# A nanobody on the surface of a HigA antitoxin

A glutamate projects from a helix of the target, a HigA family addiction module antitoxin from Pseudomonas. In the starting model it lies between two arginines and a phenylalanine of a nanobody (VHH), at the edge of a stretch of nonpolar surface. Everything said here about structures and binding comes from computational prediction rather than measurement.

Target sequence: MSRIGMRPIHPGEILSEEFLKPLGMTTEALARSLNETEAEIGDVVSQQAGVSAGLAKKLSIQLNTTPEFWLNLQSSFDLRTAQIERG

Starting nanobody: QVQLQESGGGLVQPGGSLRLSCAASGDVFNIFAVGWYRQAPGHQRELVAVKIGAGKTRYTESVKGRFTISRDNARKMVYLQMNSLKPEDTAVYYCNARELDIDGGDVYRYDYWGQGTQVTVSS

Folding the sequences together gives this model.
């Protein structure tokens, strides 16, 4: 067993690798189910945008997680990124 | 750490049914996904069914409508109900569980596998 990586892990990577790929779900299909644009979901999956509290709630409903699952992933990414940037 | 043990395999006639069981032991609190895979001789291991979170599932096309994955968290069990079995379902079936653990800003992913249980569909 190993860590996913030694680098900060963006929630978009978890969304893509652990949810969308195993479920055979496209970003377009997810965006439609969330009533979000494909561009907005695509930005999260491509790690250009984070998961907001609003999006965390929508993801939790659609993917049957808690909102805290996504918020904790985002907080972990932000913390790890800040640690690396300080040195 | 999580250990998985499959049971319920065996020999069955075409059209028959089997229910595979996967008993998990250890700390299963952070298991977010469970699944079943199978491998026939001379073939690569393939996905049969996956269940993520409380409800989202995916099945490989050849088993849709015939197989059902379920999870009983209280008993630490994962099941695969297999109906209308066909000879091409013959394989060793493996239980899989995935864990994500966040500790100190790091994300750890663990994959756990059982030893497998043989399913043989033959007249």
């Amino acid at each position: 067993m190993s860590r996913i990586g030694m680098r900060p892990i963006h929630p978009g990577e978890i969304l893509s690798e652990e949810f969308l790929k195993p479920l055979g779900m496209t970003t377009e299909a997810l965006a439609r189910s969330l009533n979000e644009t494909e561009a907005e979901i695509g930005d999260v999956v491509s790690q250009q945008a984070g998961v907001s509290a609003g999006l965390a709630k929508k993801l939790s409903i659609q993917l049957n997680t808690t909102p805290e699952f996504w918020l904790n992933l985002q907080s972990s990414f932000d913390l790890r990124t800040a640690q690396i940037e300080r040195g | 750490q999580v250990q998985l043990q499959e049971s319920g395999g065996g020999l069955v006639q075409p059209g028959g049914s089997l229910r595979l069981s996967c008993a998990a032991s250890g700390d299963v609190f952070n298991i977010f996904a469970v699944g079943w895979y199978r491998q026939a001789p001379g073939h690569q291991r393939e996905l049969v069914a996956v269940k993520i979170g409380a409800g989202k599932t995916r099945y490989t096309e050849s088993v849709k409508g015939r197989f059902t994955i379920s999870r009983d968290n209280a008993r630490k069990m994962v099941y695969l109900q297999m109906n209308s079995l066909k000879p091409e379902d013959t394989a060793v079936y493996y239980c899989n569980a995935r864990e994500l653990d966040i500790d100190g800003g790091d994300v750890y992913r663990y994959d756990y596998w059982g030893q497998g249980t043989q399913v043989t569909v033959s007249s």

Residues are numbered sequentially along each chain, without an antibody numbering scheme. The glutamate is the target's E18, which pairs with the binder's R98 and R109 in CDR3 and touches F32 in CDR1. CDR2 covers the target's F19, P22 and L23, while the long CDR3 runs across I9, I14, F69 and L73 toward S76 and R80. Each variant makes one change to the binder and is compared with the running best, initially the starting design.

## The charged residues of CDR3

R109→Q is computed to be unfavorable. The binder's arginine forms a salt bridge with target E18, rests against I4 and shares a backbone hydrogen bond with S2. With glutamine, the complex cannot be placed reliably, so there are no new contacts to compare. The loss of a positive charge facing E18 is the likely cause.

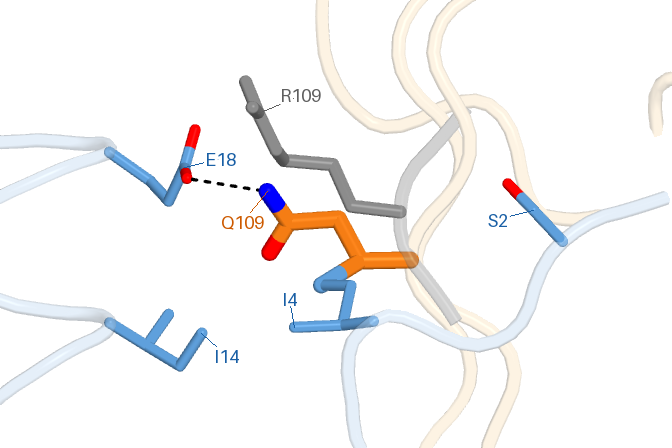
R109→Q near target S2, I4, I14 and E18, with the old side chain in gray, the new one in orange and the target's residues in blue. Dashes in these pictures mark polar contacts in a single prediction; the description keeps to bonds found in a majority of the models.

With D106→Q, the modelled interaction stays about the same. Aspartate forms salt bridges with the target's R3 and R80, whereas glutamine only brushes M6 and R80. These ion pairs seem to add little, perhaps because exposed charges are nearly as well served by water. The starting design remains the running best.

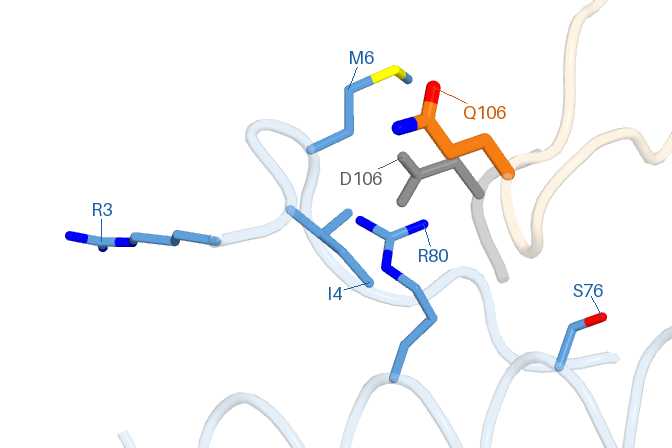
D106→Q with target R3, M6, S76 and R80.

## The margins of CDR2

The modelled interaction gets weaker with G53→L. Glycine makes only glancing contact with target N64, and the leucine variant has no dependable binding geometry. The contacts do not explain the loss, although the loop may need glycine's small size or backbone freedom.

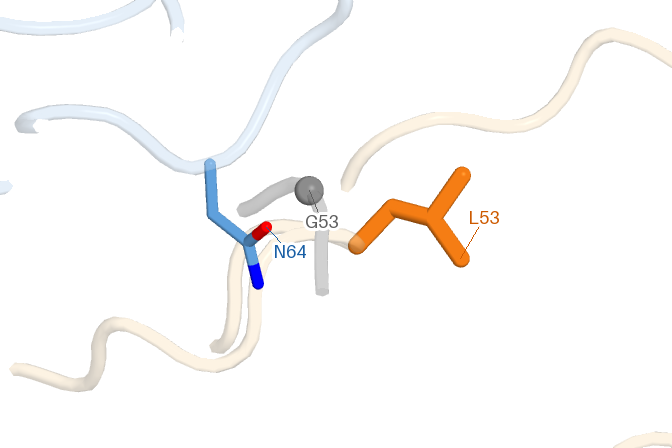
G53→L beside target N64.

T57→I makes no appreciable computed difference and is not kept. Threonine and isoleucine both just graze the target's L23. A more hydrophobic side chain presumably gains little where it meets so little of the target.

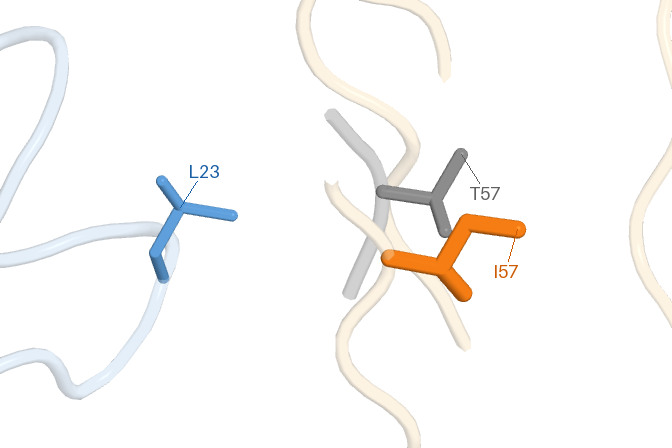
T57→I beside target L23.

## The tip of CDR3

G104→P is computed to be strongly favorable, and the variant becomes the running best. Glycine has no persistent contact with the target, and proline only skims S76 and L79. The larger differences lie nearby: the backbones of the binder's D103 and D106 gain hydrogen bonds to target S76, and binder I102 reaches target F69, although binder R109 leaves target I4.

Proline's ring restricts the backbone, so it probably holds the loop in a shape that suits this helix. A residue can thus matter through the way it positions its neighbors.

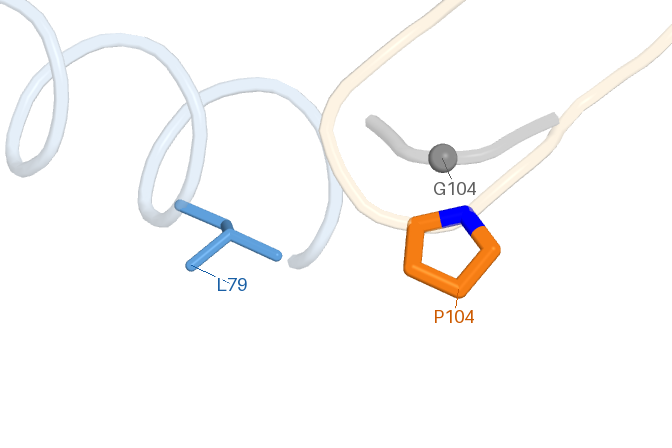
G104→P next to target L79.

V107→G makes the modelled interaction much weaker. Valine sits against the target's I9 and L73, and without it the prediction settles on no trustworthy arrangement. Glycine would leave those nonpolar side chains uncovered and also loosen the loop, and either effect could contribute.

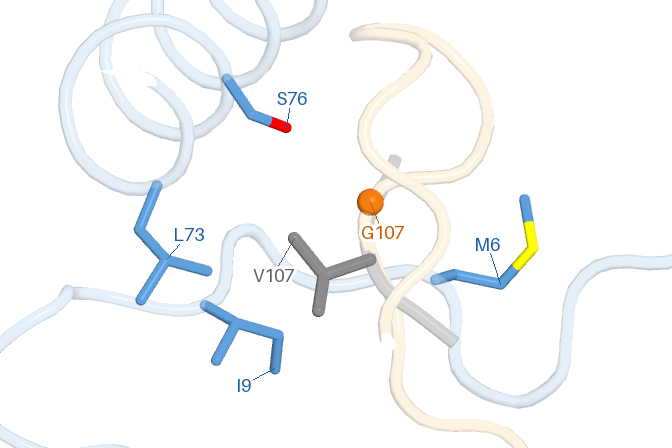
V107→G among target M6, I9, L73 and S76.

## Around the helix that carries E18

K56→Y, in CDR2, is computed to be unfavorable. Lysine lies against target L23 and donates a hydrogen bond to the backbone of Q62. Tyrosine covers more, touching L23, M25, Q62 and L63 and hydrogen bonding to Q62.

Other contacts shift as well. Binder R109 loses a salt bridge with target E13, though it also moves clear of the like-charged R7 and gains a backbone bond to S2. Binder R58 leaves target G24, and binder Y108 meets target M1. The ring may earn its local contacts by displacing the rest of the interface, but these mixed shifts point to no single cause.

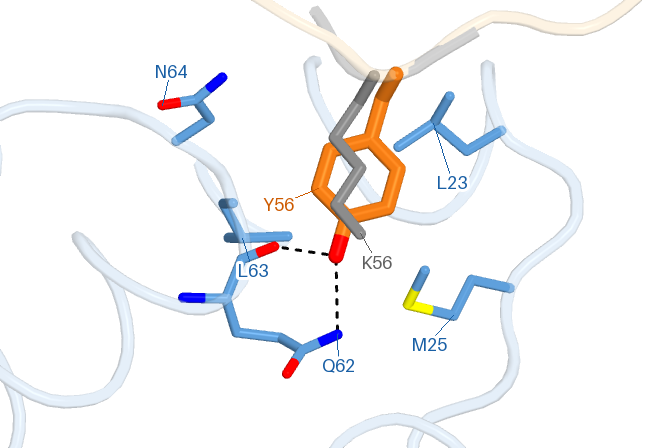
K56→Y with target L23, M25, Q62 and L63.

A large computed penalty follows F32→D in CDR1. Phenylalanine lies against the target's E18 and F19, while the aspartate variant yields no reliable model of the complex. The change removes nonpolar surface from F19 and would put a negative charge beside E18, a plausible double cost.

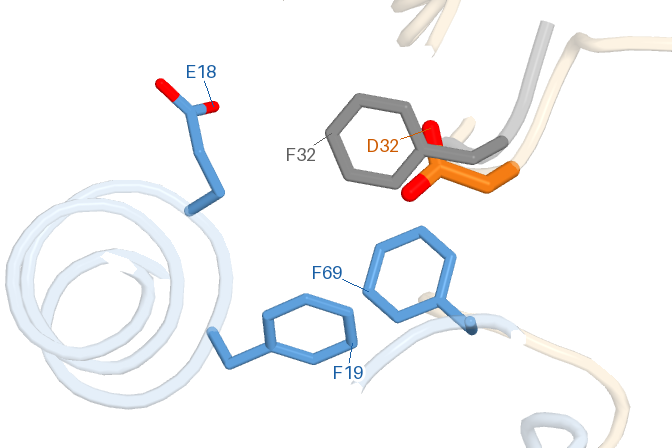
F32→D facing target E18, F19 and F69.

The modelled interaction also weakens with R58→M. This CDR2 arginine hydrogen bonds to the backbone of target K21 and P22, at the end of the helix, and lies along L23 and G24. Methionine retains only the L23 contact. Backbone carbonyls at a helix end are good acceptors, and methionine has no side-chain donor to offer them. Binder R109 moves away from target R7 in this variant, but any relief of repulsion is not enough to compensate.

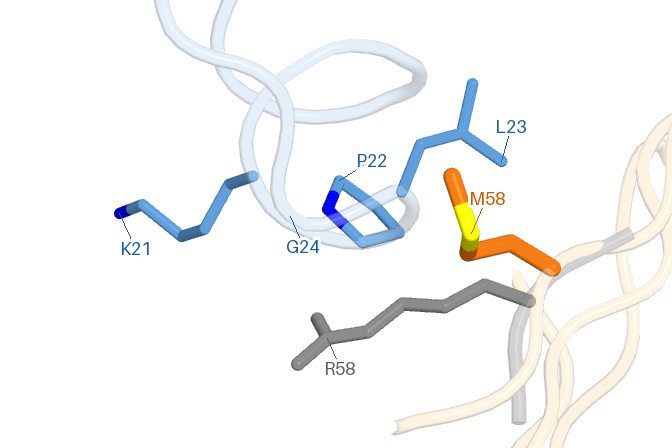
R58→M beside target K21, P22, L23 and G24.

## Side chains reaching from CDR3 and CDR2

I102→V is computed to be unfavorable. The binder's isoleucine touches target F69, N72 and L73. Valine, shorter by one carbon, keeps N72 and L73 but no longer reaches F69. The extra length appears to be what completes the nonpolar contact.

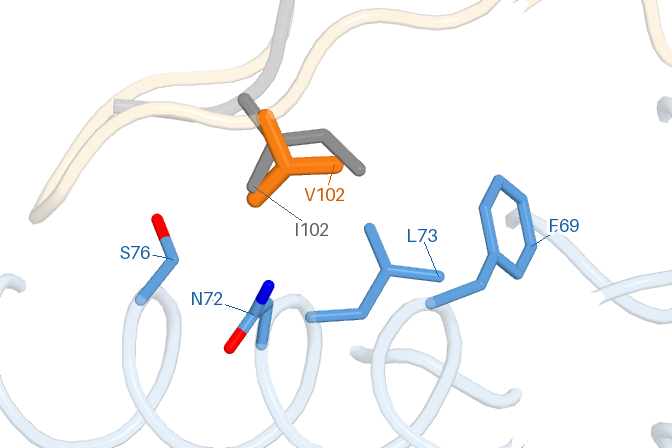
I102→V against target F69, N72 and L73.

With R58→K, the modelled interaction gets weaker. Lysine preserves the positive charge, yet like methionine it touches only target L23, giving up G24 and the backbone bonds to K21 and P22. Together the two variants suggest that charge alone is insufficient. The position seems to call for arginine's reach and its broad guanidinium group, which can serve neighboring carbonyls at once.

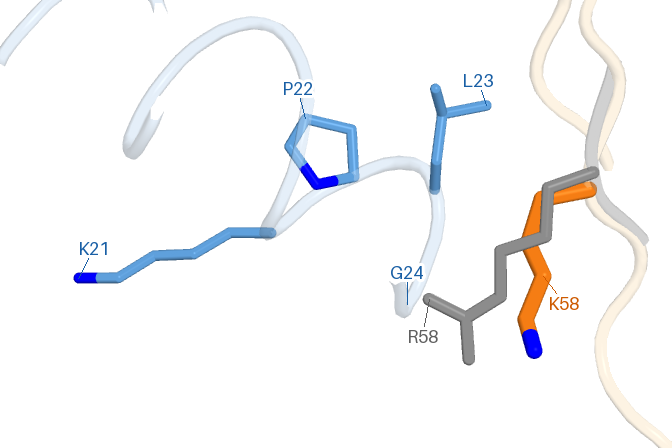
R58→K beside target K21, P22, L23 and G24.

## The CDR3 turn over S76 and R80

G105→S proves unfavorable in the computation. Glycine's backbone hydrogen bonds to target S76. Serine loses that bond and makes only faint contact with S76, L79, R80 and Q83, and a new hydrogen bond from binder Y108 to target R3 does not make up the difference. Even a small side chain may keep this turn from lying close to the helix.

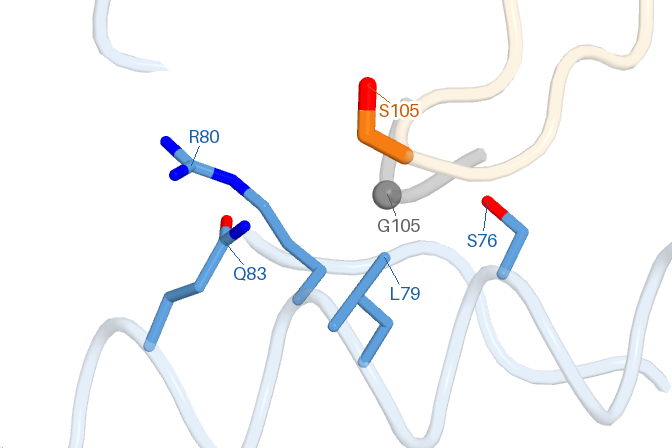
G105→S near target S76, L79, R80 and Q83.

The modelled interaction gets much stronger with D106→Y, which joins P104 in a new running best. In the proline-containing loop, aspartate's steady contact is a backbone hydrogen bond to target S76. Tyrosine keeps it, lays its ring against R3, M6 and R80, and hydrogen bonds to R80. The binder's Y108 also gains a hydrogen bond to target R3.

Arginines offer long aliphatic stems and flat charged ends, and both they and methionine associate well with aromatic rings. This patch appears to reward a broad ring with a polar tip more than an opposite charge, which agrees with the earlier indifference to glutamine.

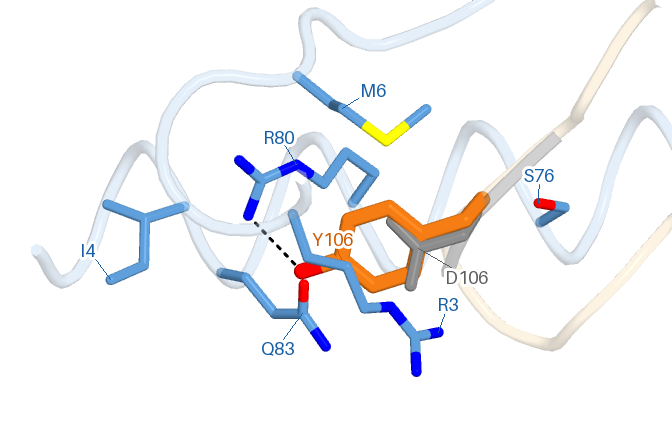
D106→Y among target R3, M6, S76, R80 and Q83.

Y106→H is computed to be unfavorable. Histidine preserves the backbone bond to target S76 but loses the contacts with R3 and M6 and all those with R80. Hydrogen bonds from binder Y108 to target R3, and between the backbones of binder A54 and target N64, also disappear. Aromatic character alone seems inadequate, as the smaller, more polar ring lacks tyrosine's span and hydroxyl.

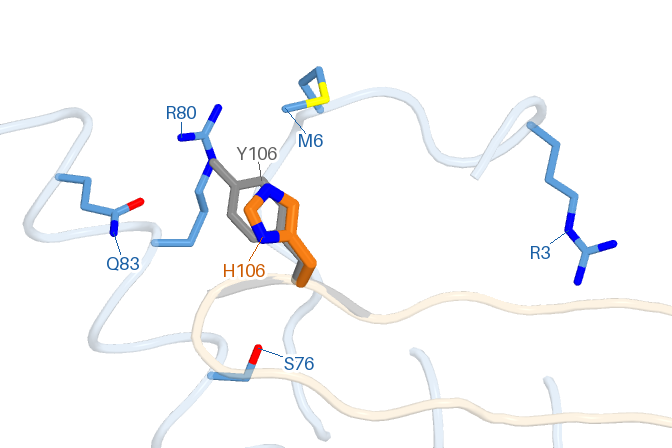
Y106→H among target R3, M6, S76 and R80.

## The nonpolar floor of the site

V107→L weakens the modelled interaction sharply. Leucine keeps valine's contacts with target I9 and L73 and adds I14, so the contacts alone do not account for the result. Since glycine is also heavily penalized, the likely explanation is a closely fitted space that valine fills and leucine crowds. Valine's branching next to the backbone may also help shape the loop.

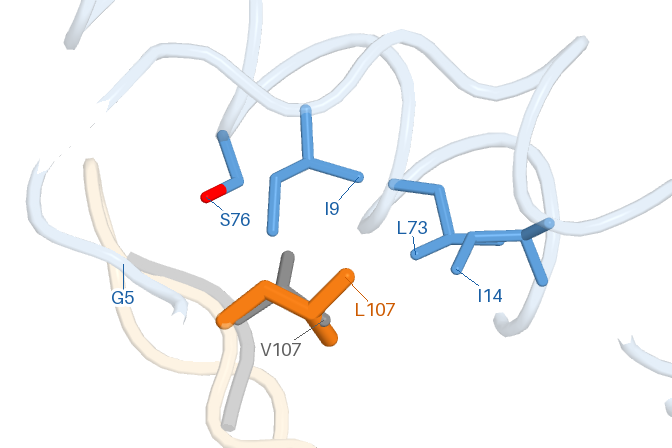
V107→L against target I9, I14 and L73.

F32→L is computed to be favorable and is carried forward. Leucine maintains phenylalanine's contacts with target E18 and F19 and also touches F69. The gain comes despite the loss of the backbone bond between binder A54 and target N64, and of binder K56's contact with target L63. Taken with the aspartate result, it suggests that the position needs a nonpolar side chain, and that a flexible, branched one settles between the target's rings better than another ring does.

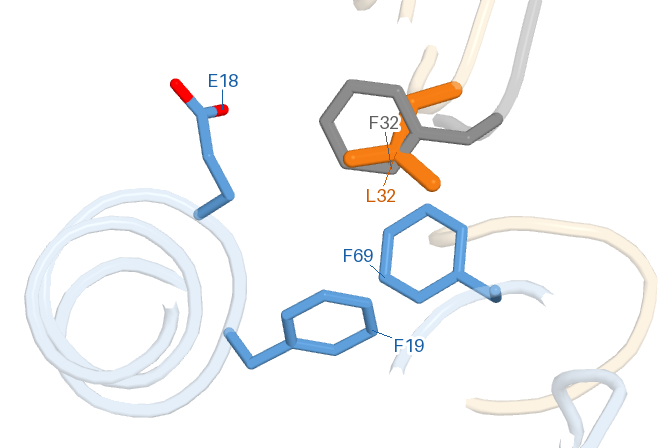
F32→L facing target E18, F19 and F69.

## The assembled interface

The best design overall carries F32→L/G104→P/D106→Y. Its interface is predicted with confidence, and its modelled interaction is much stronger than that of the starting nanobody.

Final nanobody: QVQLQESGGGLVQPGGSLRLSCAASGDVFNILAVGWYRQAPGHQRELVAVKIGAGKTRYTESVKGRFTISRDNARKMVYLQMNSLKPEDTAVYYCNARELDIDPGYVYRYDYWGQGTQVTVSS

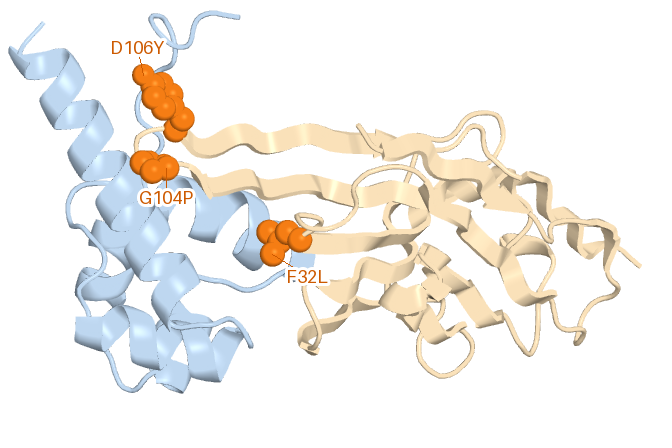
The whole final complex, with the target in pale blue, the binder in pale orange and the side chains that differ from the start as orange spheres.

The predictions favor nonpolar side chains of well-matched size at the center of this site. On the binder, these are leucine at 32 against target F19 and F69, isoleucine at 102 reaching F69 and L73, and valine at 107 against I9 and L73. The binder's I52 and L100 complete this surface, though neither was varied.

At the CDR3 tip, the models prefer proline at 104 and glycine at 105, with the loop backbone hydrogen bonding to target S76, and tyrosine at 106 spread across target R3, M6 and R80. Around the rim they favor arginine at 109, which faces target E13 and E18 while the unvaried R98 also pairs with E18, and arginine at 58 for the backbone of target P22.

The changes to avoid, by these predictions, are an acid at binder position 32, added bulk at 53, 56 or 105, a shorter side chain at 102, a smaller ring at 106, a move up or down in size at 107, and the loss of arginine at 58 or 109. Extra contacts appear to help only when the side chain fits its space and leaves the surrounding loops well seated.